The target is a thioesterase from Flavobacteriales, or possibly one domain of that protein. The site considered here joins a short helical stretch to a neighbouring strand and loop, and the binder is a helical minibinder of 70 residues. All structures and binding effects described here are predicted by computation, not measured.

The target has the sequence: MSVYHYKFDVRWSDIDANKHLANSSYVAYCAQTRMAFMNTHHMGLKELSRWGIGPVILHERFSFFKEIYADQTVYVTAEVSGMSEDASIYQFVHKFYLPEGTHCATAEATGVWIDMMLRKSTTPPDDIVEVLNEFKSENTKVLTREDLRDLPFKPENVEAFHKQGTFAWRKNSEEK

The starting binder has the sequence: GLLKILKEILKHLVIILILIKIAIKLAQKSGDKEITEELKKLQKEVYKIHDTTVDMAEKVEEEERRRRGQ

Predicted starting complex, target first:
């Protein structure tokens, strides 16, 4: 069982007005760590292209414990915290550490492998499954399609904004 | 130019890979194990051609970027 990590030197462009690592930068660091993980294990853009598949994130969540500042070094880990039996669903956990081992944040990213032609979830090649199995955490969950359906927030379409006629929004159901 | 033609070759290689995937599924459904394995070998060879073509396109793109930077 292995844990992947990637090193970041926090830049001023990565911080917010409060001089801490911006929330958008946590998302970016996790995405960059996953891409580096995939490149290192020969599952990068070239391989994904020939396989005709791609990973799609459906849900992310974050917990923040300690603030991270500009000019600090940060390590972001990657472990497989969940996978479905057919491997079409995956879940990563990322932990943010200072060099001395302080745990600053945890992120969870849940996604699926998509067949790019059919635009449907698909089982990835064994090459990918073997790598993901190596990086499973001790308590990796077996995910199901029900777990995807139970992810929070569902789409709620509204009337097109160009039909609202102004910069202000009026609730149609109550103001009639 | 050369980069444009290499990208066109890549588009056709992707189409060939799609067709090979379909052929493998059809051979599996008919239970023809010998043809299925031959198609999987073909798929692996086309993967190599695809990967080589990607590598060539990347080299050409870097060379063109360097020339424009002059």
């Amino acid at each position: 069982m292995s844990v992947y990590h990637y090193k970041f030197d926090v830049r001023w462009s990565d911080i917010d007005a409060n001089k801490h690592l911006a929330n958008s930068s946590y998302v970016a660091y996790c995405a960059q760590t996953r891409m580096a993980f995939m490149n290192t294990h020969h599952m990068g853009l070239k391989e994904l292209s020939r396989w005709g598949i791609g990973p799609v994130i459906l849900h992310e969540r974050f917990s923040f414990f300690k603030e991270i500042y500009a000019d600090q070094t940060v390590y972001v880990t990657a472990e497989v915290s969940g996978m479905s039996e057919d491997a079409s669903i995956y879940q990563f956990v990322h932990k943010f550490y200072l060099p001395e081992g302080t745990h600053c944040a945890t992120a969870e990213a849940t996604g699926v492998w998509i067949d790019m032609m059919l635009r449907k979830s698909t089982t990835p090649p064994d090459d990918i499954v073997e790598v993901l199995n190596e990086f499973k955490s001790e308590n990796t969950k077996v995910l199901t399609r029900e777990d995807l359906r139970d992810l929070p927030f569902k789409p709620e379409n509204v009337e097109a904004f160009h039909k609202q006629g102004t910069f202000a929004w009026r609730k149609n159901s109550e103001e009639k | 130019g050369l980069l444009k033609i290499l990208k066109e070759i890549l588009k056709h290689l992707v189409i060939i890979l799609i067709l090979i995937k379909i052929a493998i599924k059809l051979a599996q459904k008919s239970g023809d194990k010998e043809i299925t394995e031959e198609l999987k070998k073909l798929q692996k060879e086309v993967y190599k051609i695809h990967d080589t073509t990607v590598d060539m396109a990347e080299k050409v793109e870097e060379e063109e970027r360097r020339r424009r930077g002059q």

On the target, the helical part of the site comprises L45, K46, S49, R50 and W51, while the strand contributes D115 and the loop M117 and L118. The starting binder presents L17, I18 and K21 from helix 1, and Y47, H50, D51, V54 and D55 from helix 2. Each mutant is made from, and compared with, the best design so far, termed the parent sequence.

The first mutant combines L17E, D51Y and D55I. In the parent sequence, L17 rests against target R50, D51 lies against target K46 and R50 and forms a salt bridge with the latter, and D55 pairs with target K46. The predicted affinity conferred by these mutations trails that of the parent sequence. The mutant cannot be placed reliably on the target. Removing two carboxylates opposite a basic patch is a plausible cause, although the three effects cannot be separated.

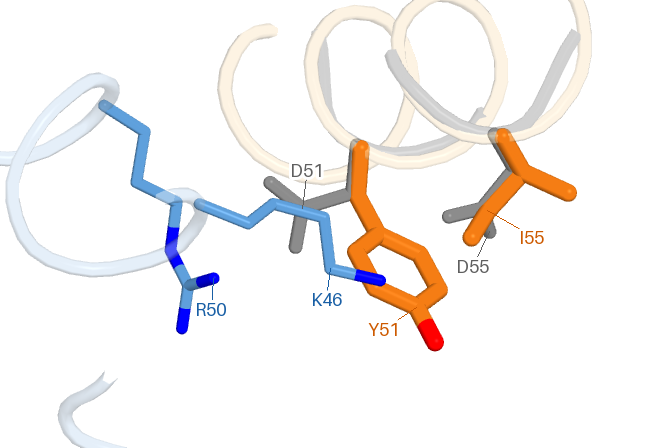
D51Y and D55I are overlaid on the parent pose beside target K46 and R50, with old side chains in gray, new ones in orange and target residues in blue. These views use one predicted model apiece and draw its polar contacts as dashes; some don't hold up in repeat predictions, and the text doesn't count them.

The next mutant carries L17A, D32N and L39A. Only L17 has a steady partner, target R50; D32 in the binder's loop and L39 in helix 2 have none. Upon these mutations, the complex is expected to form less readily. No dependable binding mode emerges. Shortening two leucines may cost both interface packing and packing within the binder.

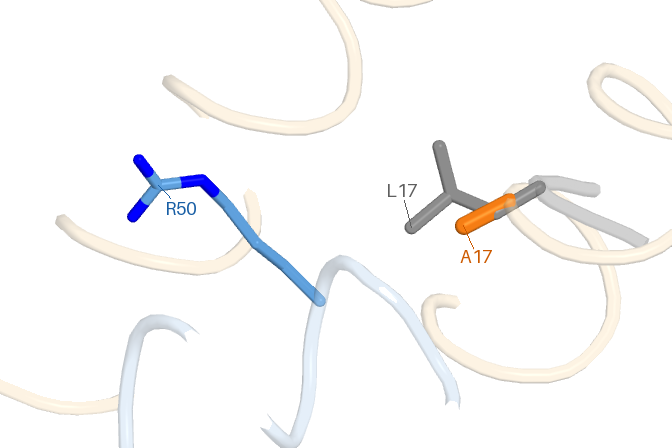
L17A is shown beside target R50.

D51E adds one methylene to the aspartate that contacts target K46 and pairs with target R50. The D51E variant is predicted to bind less tightly than the parent sequence. Its position on the target is uncertain, but since the charge is conserved, the result suggests that the reach of the carboxylate matters here.

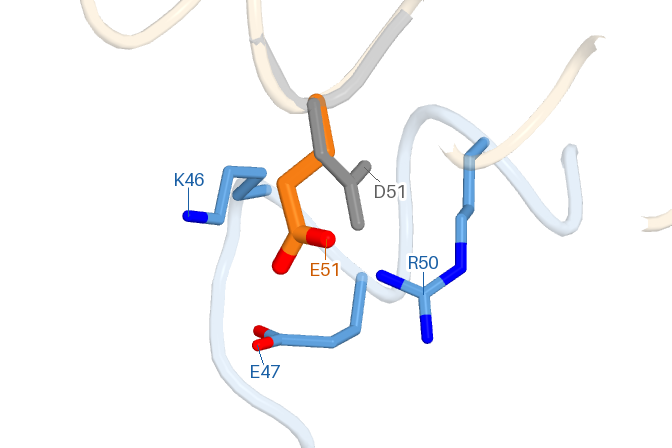
D51E is overlaid on the parent pose near target K46, E47 and R50.

K21M replaces the helix 1 lysine that donates a hydrogen bond to the backbone of target W51 and forms a salt bridge with target D115. By prediction, this mutation renders the binder less potent at binding the target. Although the new contacts are unresolved, methionine offers similar length without the ammonium group, so the loss of both polar interactions is the likely reason.

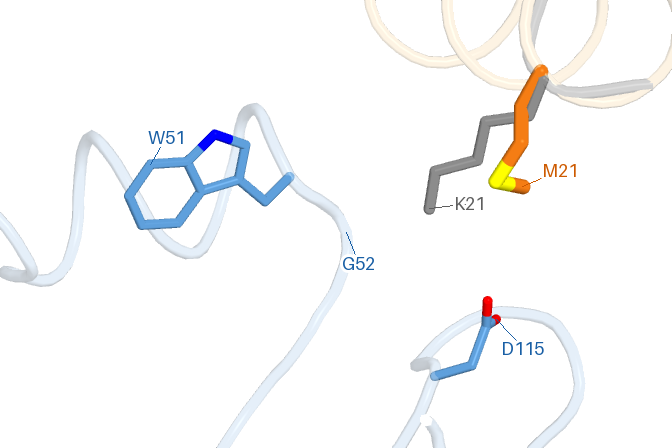
K21M is overlaid on the parent pose near target W51, G52 and D115.

L17Y puts an aromatic ring in place of the leucine lying against target R50. The computed affinity conferred by L17Y falls below that of the parent sequence. No well-defined complex is obtained. Tyrosine may be too bulky or rigid for a space where leucine can settle along the arginine side chain.

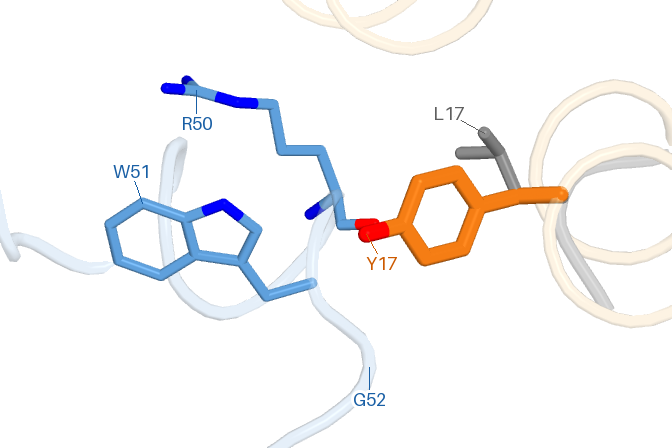
L17Y is overlaid on the parent pose near target R50, W51 and G52.

V54W enlarges a helix 2 residue whose only partner is target K46. Upon V54W, the complex is predicted to form far more readily, and this mutant becomes the parent sequence. The tryptophan retains the contact with target K46 and extends to L45 and S49. Its broad indole probably buries a part of the target helix that valine is too short to cover.

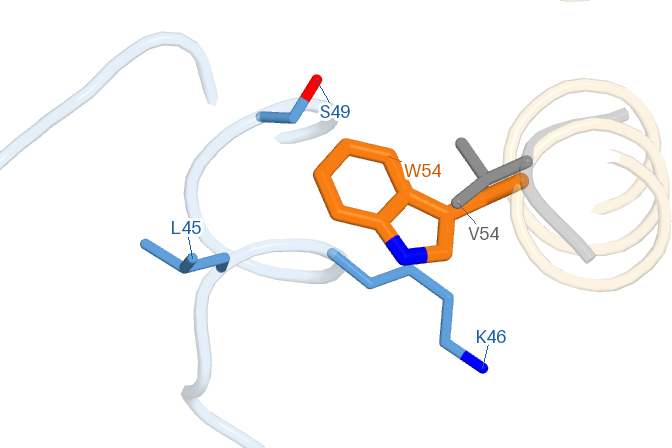
V54W is shown with target L45, K46 and S49.

In this background, Y47L replaces the helix 2 tyrosine that lies against target R50 and W51. The Y47L variant is expected to bind far less tightly than the parent sequence. It has no reliable placement, despite retaining W54. An aromatic ring is well suited to arginine and tryptophan neighbours, and the smaller, aliphatic leucine presumably cannot reproduce that packing.

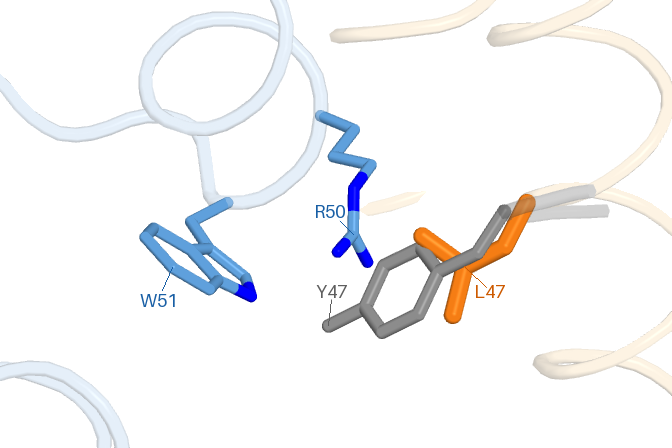
Y47L is shown with target R50 and W51.

Another mutant combines L2I, I18F and M56I. Binder I18 contacts target M117, whereas L2 in helix 1 and M56 in helix 2 have no persistent target contact. Together the mutations are predicted to render the binder more potent, and all three join W54 in the parent sequence. F18 reaches both M117 and L118 of the target, while I2 and I56 remain unengaged. Wider coverage of this hydrophobic loop is a reasonable explanation, but I18F is not tested alone.

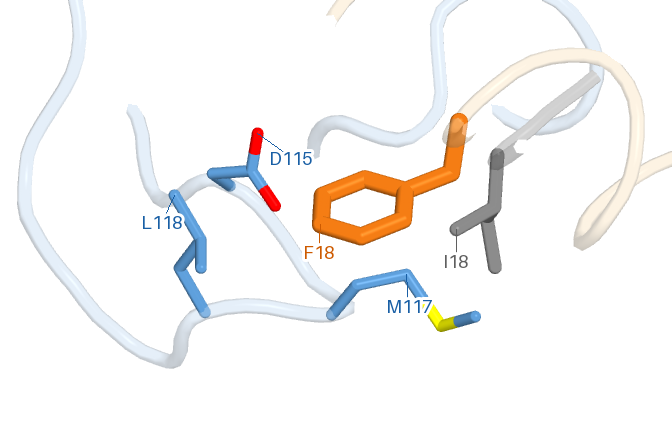
I18F is shown with target D115, M117 and L118.

V14I slightly enlarges a helix 1 residue that only grazes target S49. The predicted affinity conferred by V14I roughly equals that of the parent sequence, and valine is retained. The isoleucine brushes target S49 and M117, apparently too lightly to matter.

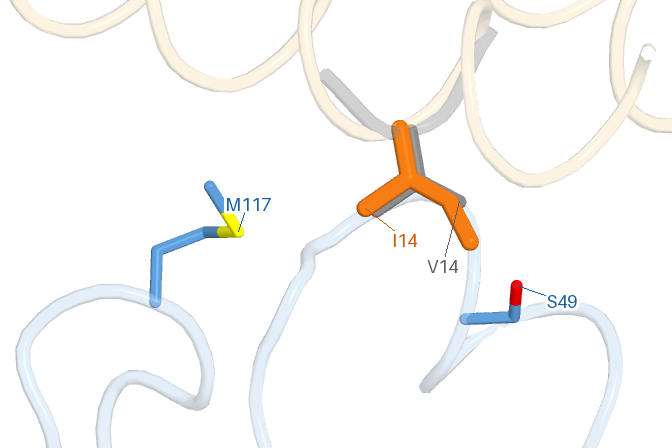
V14I is shown with target S49 and M117.

H50F alters the helix 2 histidine that sits against target K46, S49 and R50 and forms a hydrogen bond with S49. Upon H50F, the modelled complex forms less readily. Phenylalanine keeps the same packing partners but loses the hydrogen bond, which suggests that the polar nitrogen of histidine contributes something that a ring alone does not.

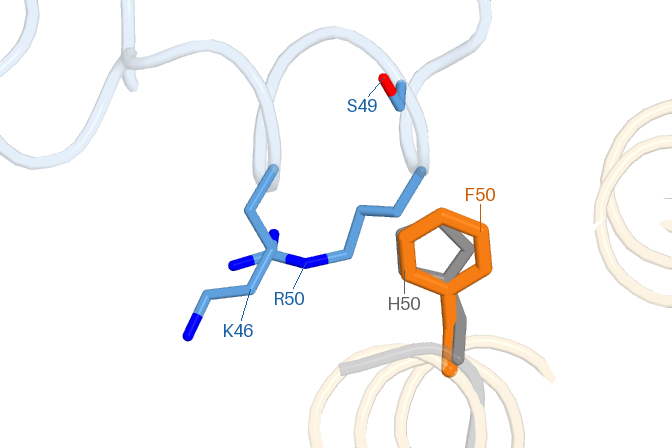
H50F is shown with target K46, S49 and R50.

D32N, now made alone, removes a charge from the binder's loop at a position without a steady target partner. The variant is predicted to bind about as well as the parent sequence and is not carried forward. N32 likewise stays out of the interface. This points to L17A, L39A or both as the source of the earlier loss, although the background differs.

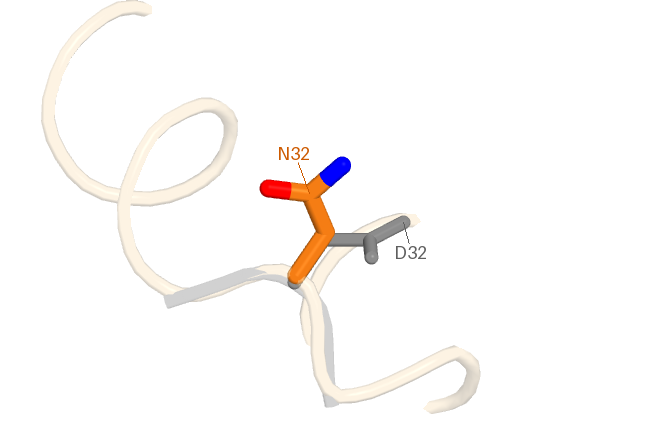
D32N is shown, with no target residue near enough to be drawn.

The next mutant combines L17Q, K21N and D55E. The original residues respectively contact target R50, link target W51 and D115, and pair with target K46. These mutations are expected to render the binder far less potent than the parent sequence. Q17 still meets target R50 and E55 keeps the salt bridge, but N21 has no lasting contact, and binder D51 loses its packing against target R50. Asparagine is probably too short, as well as uncharged, to replace lysine. That reading agrees with K21M, though the other mutations may share responsibility.

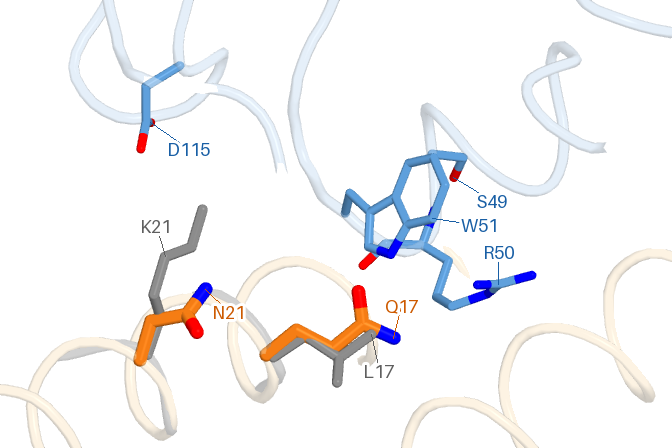
K21N and L17Q are shown with target S49, R50, W51 and D115.

L3I changes a residue near the start of helix 1 that makes no stable contact with the target. Its computed affinity approximately matches that of the parent sequence, so leucine stays. I3 gains no partner, and the altered branching appears to be tolerated.

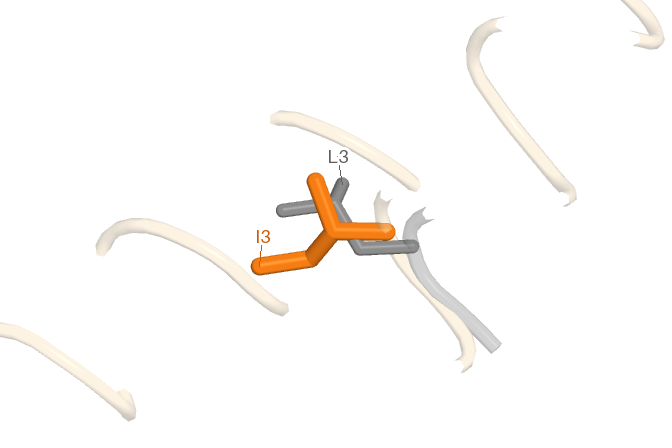
L3I is shown, with no target residue near enough to be drawn.

F18I, H50Y and D51E are introduced together. In the parent sequence, F18 covers target M117 and L118, while H50 and D51 both lie against target K46 and R50, bonding to S49 and R50 respectively. Upon these mutations, the complex is predicted to form far less readily. No trustworthy arrangement is found. D51E is already unfavorable alone in the starting background, and reduced coverage of the target loop and a larger ring at position 50 may add to that cost.

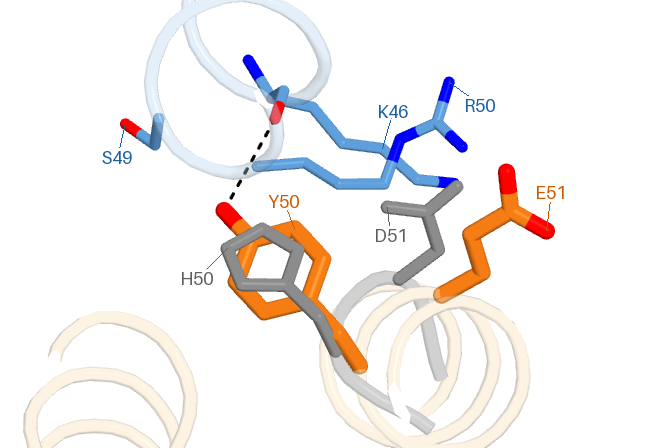
H50Y and D51E are shown with target K46, S49 and R50.

I15L rearranges a helix 1 side chain in marginal contact with target M117. The I15L variant is expected to bind about as tightly as the parent sequence and is not adopted. Leucine does sit more fully against target M117, so the contacts alone do not explain the unchanged outcome.

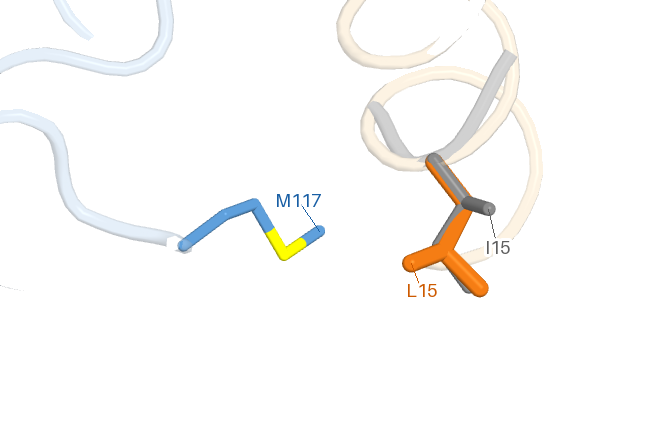
I15L is shown with target M117.

A further mutant carries L17K, H50L and W54E. These replace the leucine against target R50, the histidine bonded to target S49, and the tryptophan spanning target L45, K46 and S49. The combination is computed to render the binder far less potent. Its contacts cannot be assigned with confidence. Likely contributors are a positive charge next to arginine, a lost hydrogen bond and removal of the indole surface, in unknown proportions.

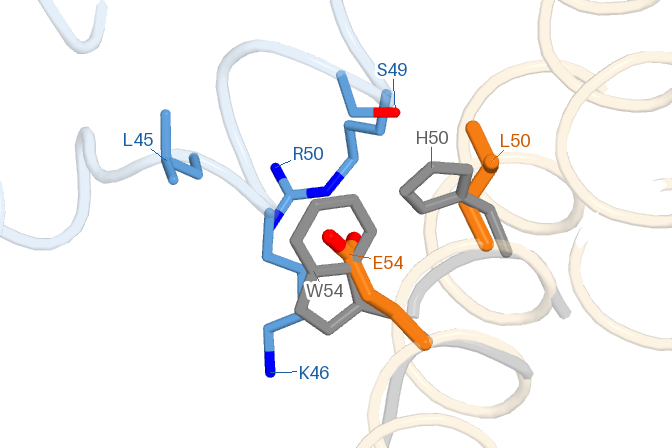
W54E and H50L are overlaid on the parent pose near target L45, K46, S49 and R50.

I15V, L17I and W54Y each preserve the general character of a side chain. Binder I15 skims target M117, L17 meets target R50, and W54 covers target L45, K46 and S49. The predicted affinity conferred by these mutations trails that of the parent sequence. Each new residue keeps the same partners, but binder D51 no longer packs against target R50. A smaller ring at position 54 or different branching at position 17 may loosen the fit, although neither is isolated.

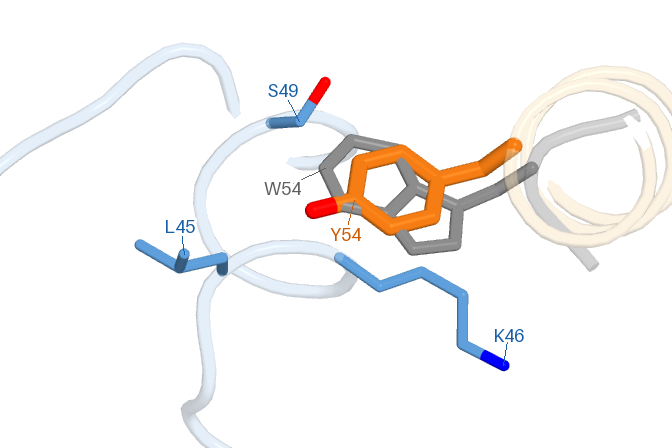
W54Y is shown with target L45, K46 and S49.

The best design of the series therefore carries L2I, I18F, V54W and M56I. It is predicted to bind far better than the starting binder, and its interface is modelled with confidence.

Its sequence is: GILKILKEILKHLVIILFLIKIAIKLAQKSGDKEITEELKKLQKEVYKIHDTTWDIAEKVEEEERRRRGQ

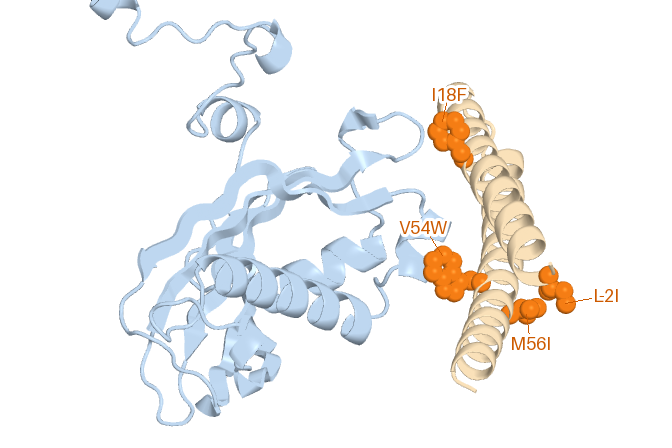
The whole final complex is shown with the target in pale blue, the binder in pale orange and the side chains that differ from the start as orange spheres.

Taken together, the predictions favor a binder that combines broad aromatic packing with closely matched polar groups. On helix 2, they favor tryptophan at position 54 over target L45, K46 and S49, and tyrosine at position 47 against target R50 and W51. Between these, histidine at position 50 supplies both packing and a hydrogen bond to target S49, and aspartate at position 51 pairs with target R50. An acidic residue at position 55 complements target K46, although its separate contribution is untested. On helix 1, the preferred residues are leucine at position 17 against target R50, lysine at position 21 to reach target D115 and the W51 backbone, and probably phenylalanine at position 18 over target M117 and L118.

Conservative mutations at binder positions 3, 14, 15 and 32 make little predicted difference. The predictions disfavor removing the charge at position 21, lengthening the acid at position 51, giving up the hydrogen bond at position 50, placing a bulky ring at position 17, and using a smaller aliphatic side chain in place of the aromatic one at position 47 or 54.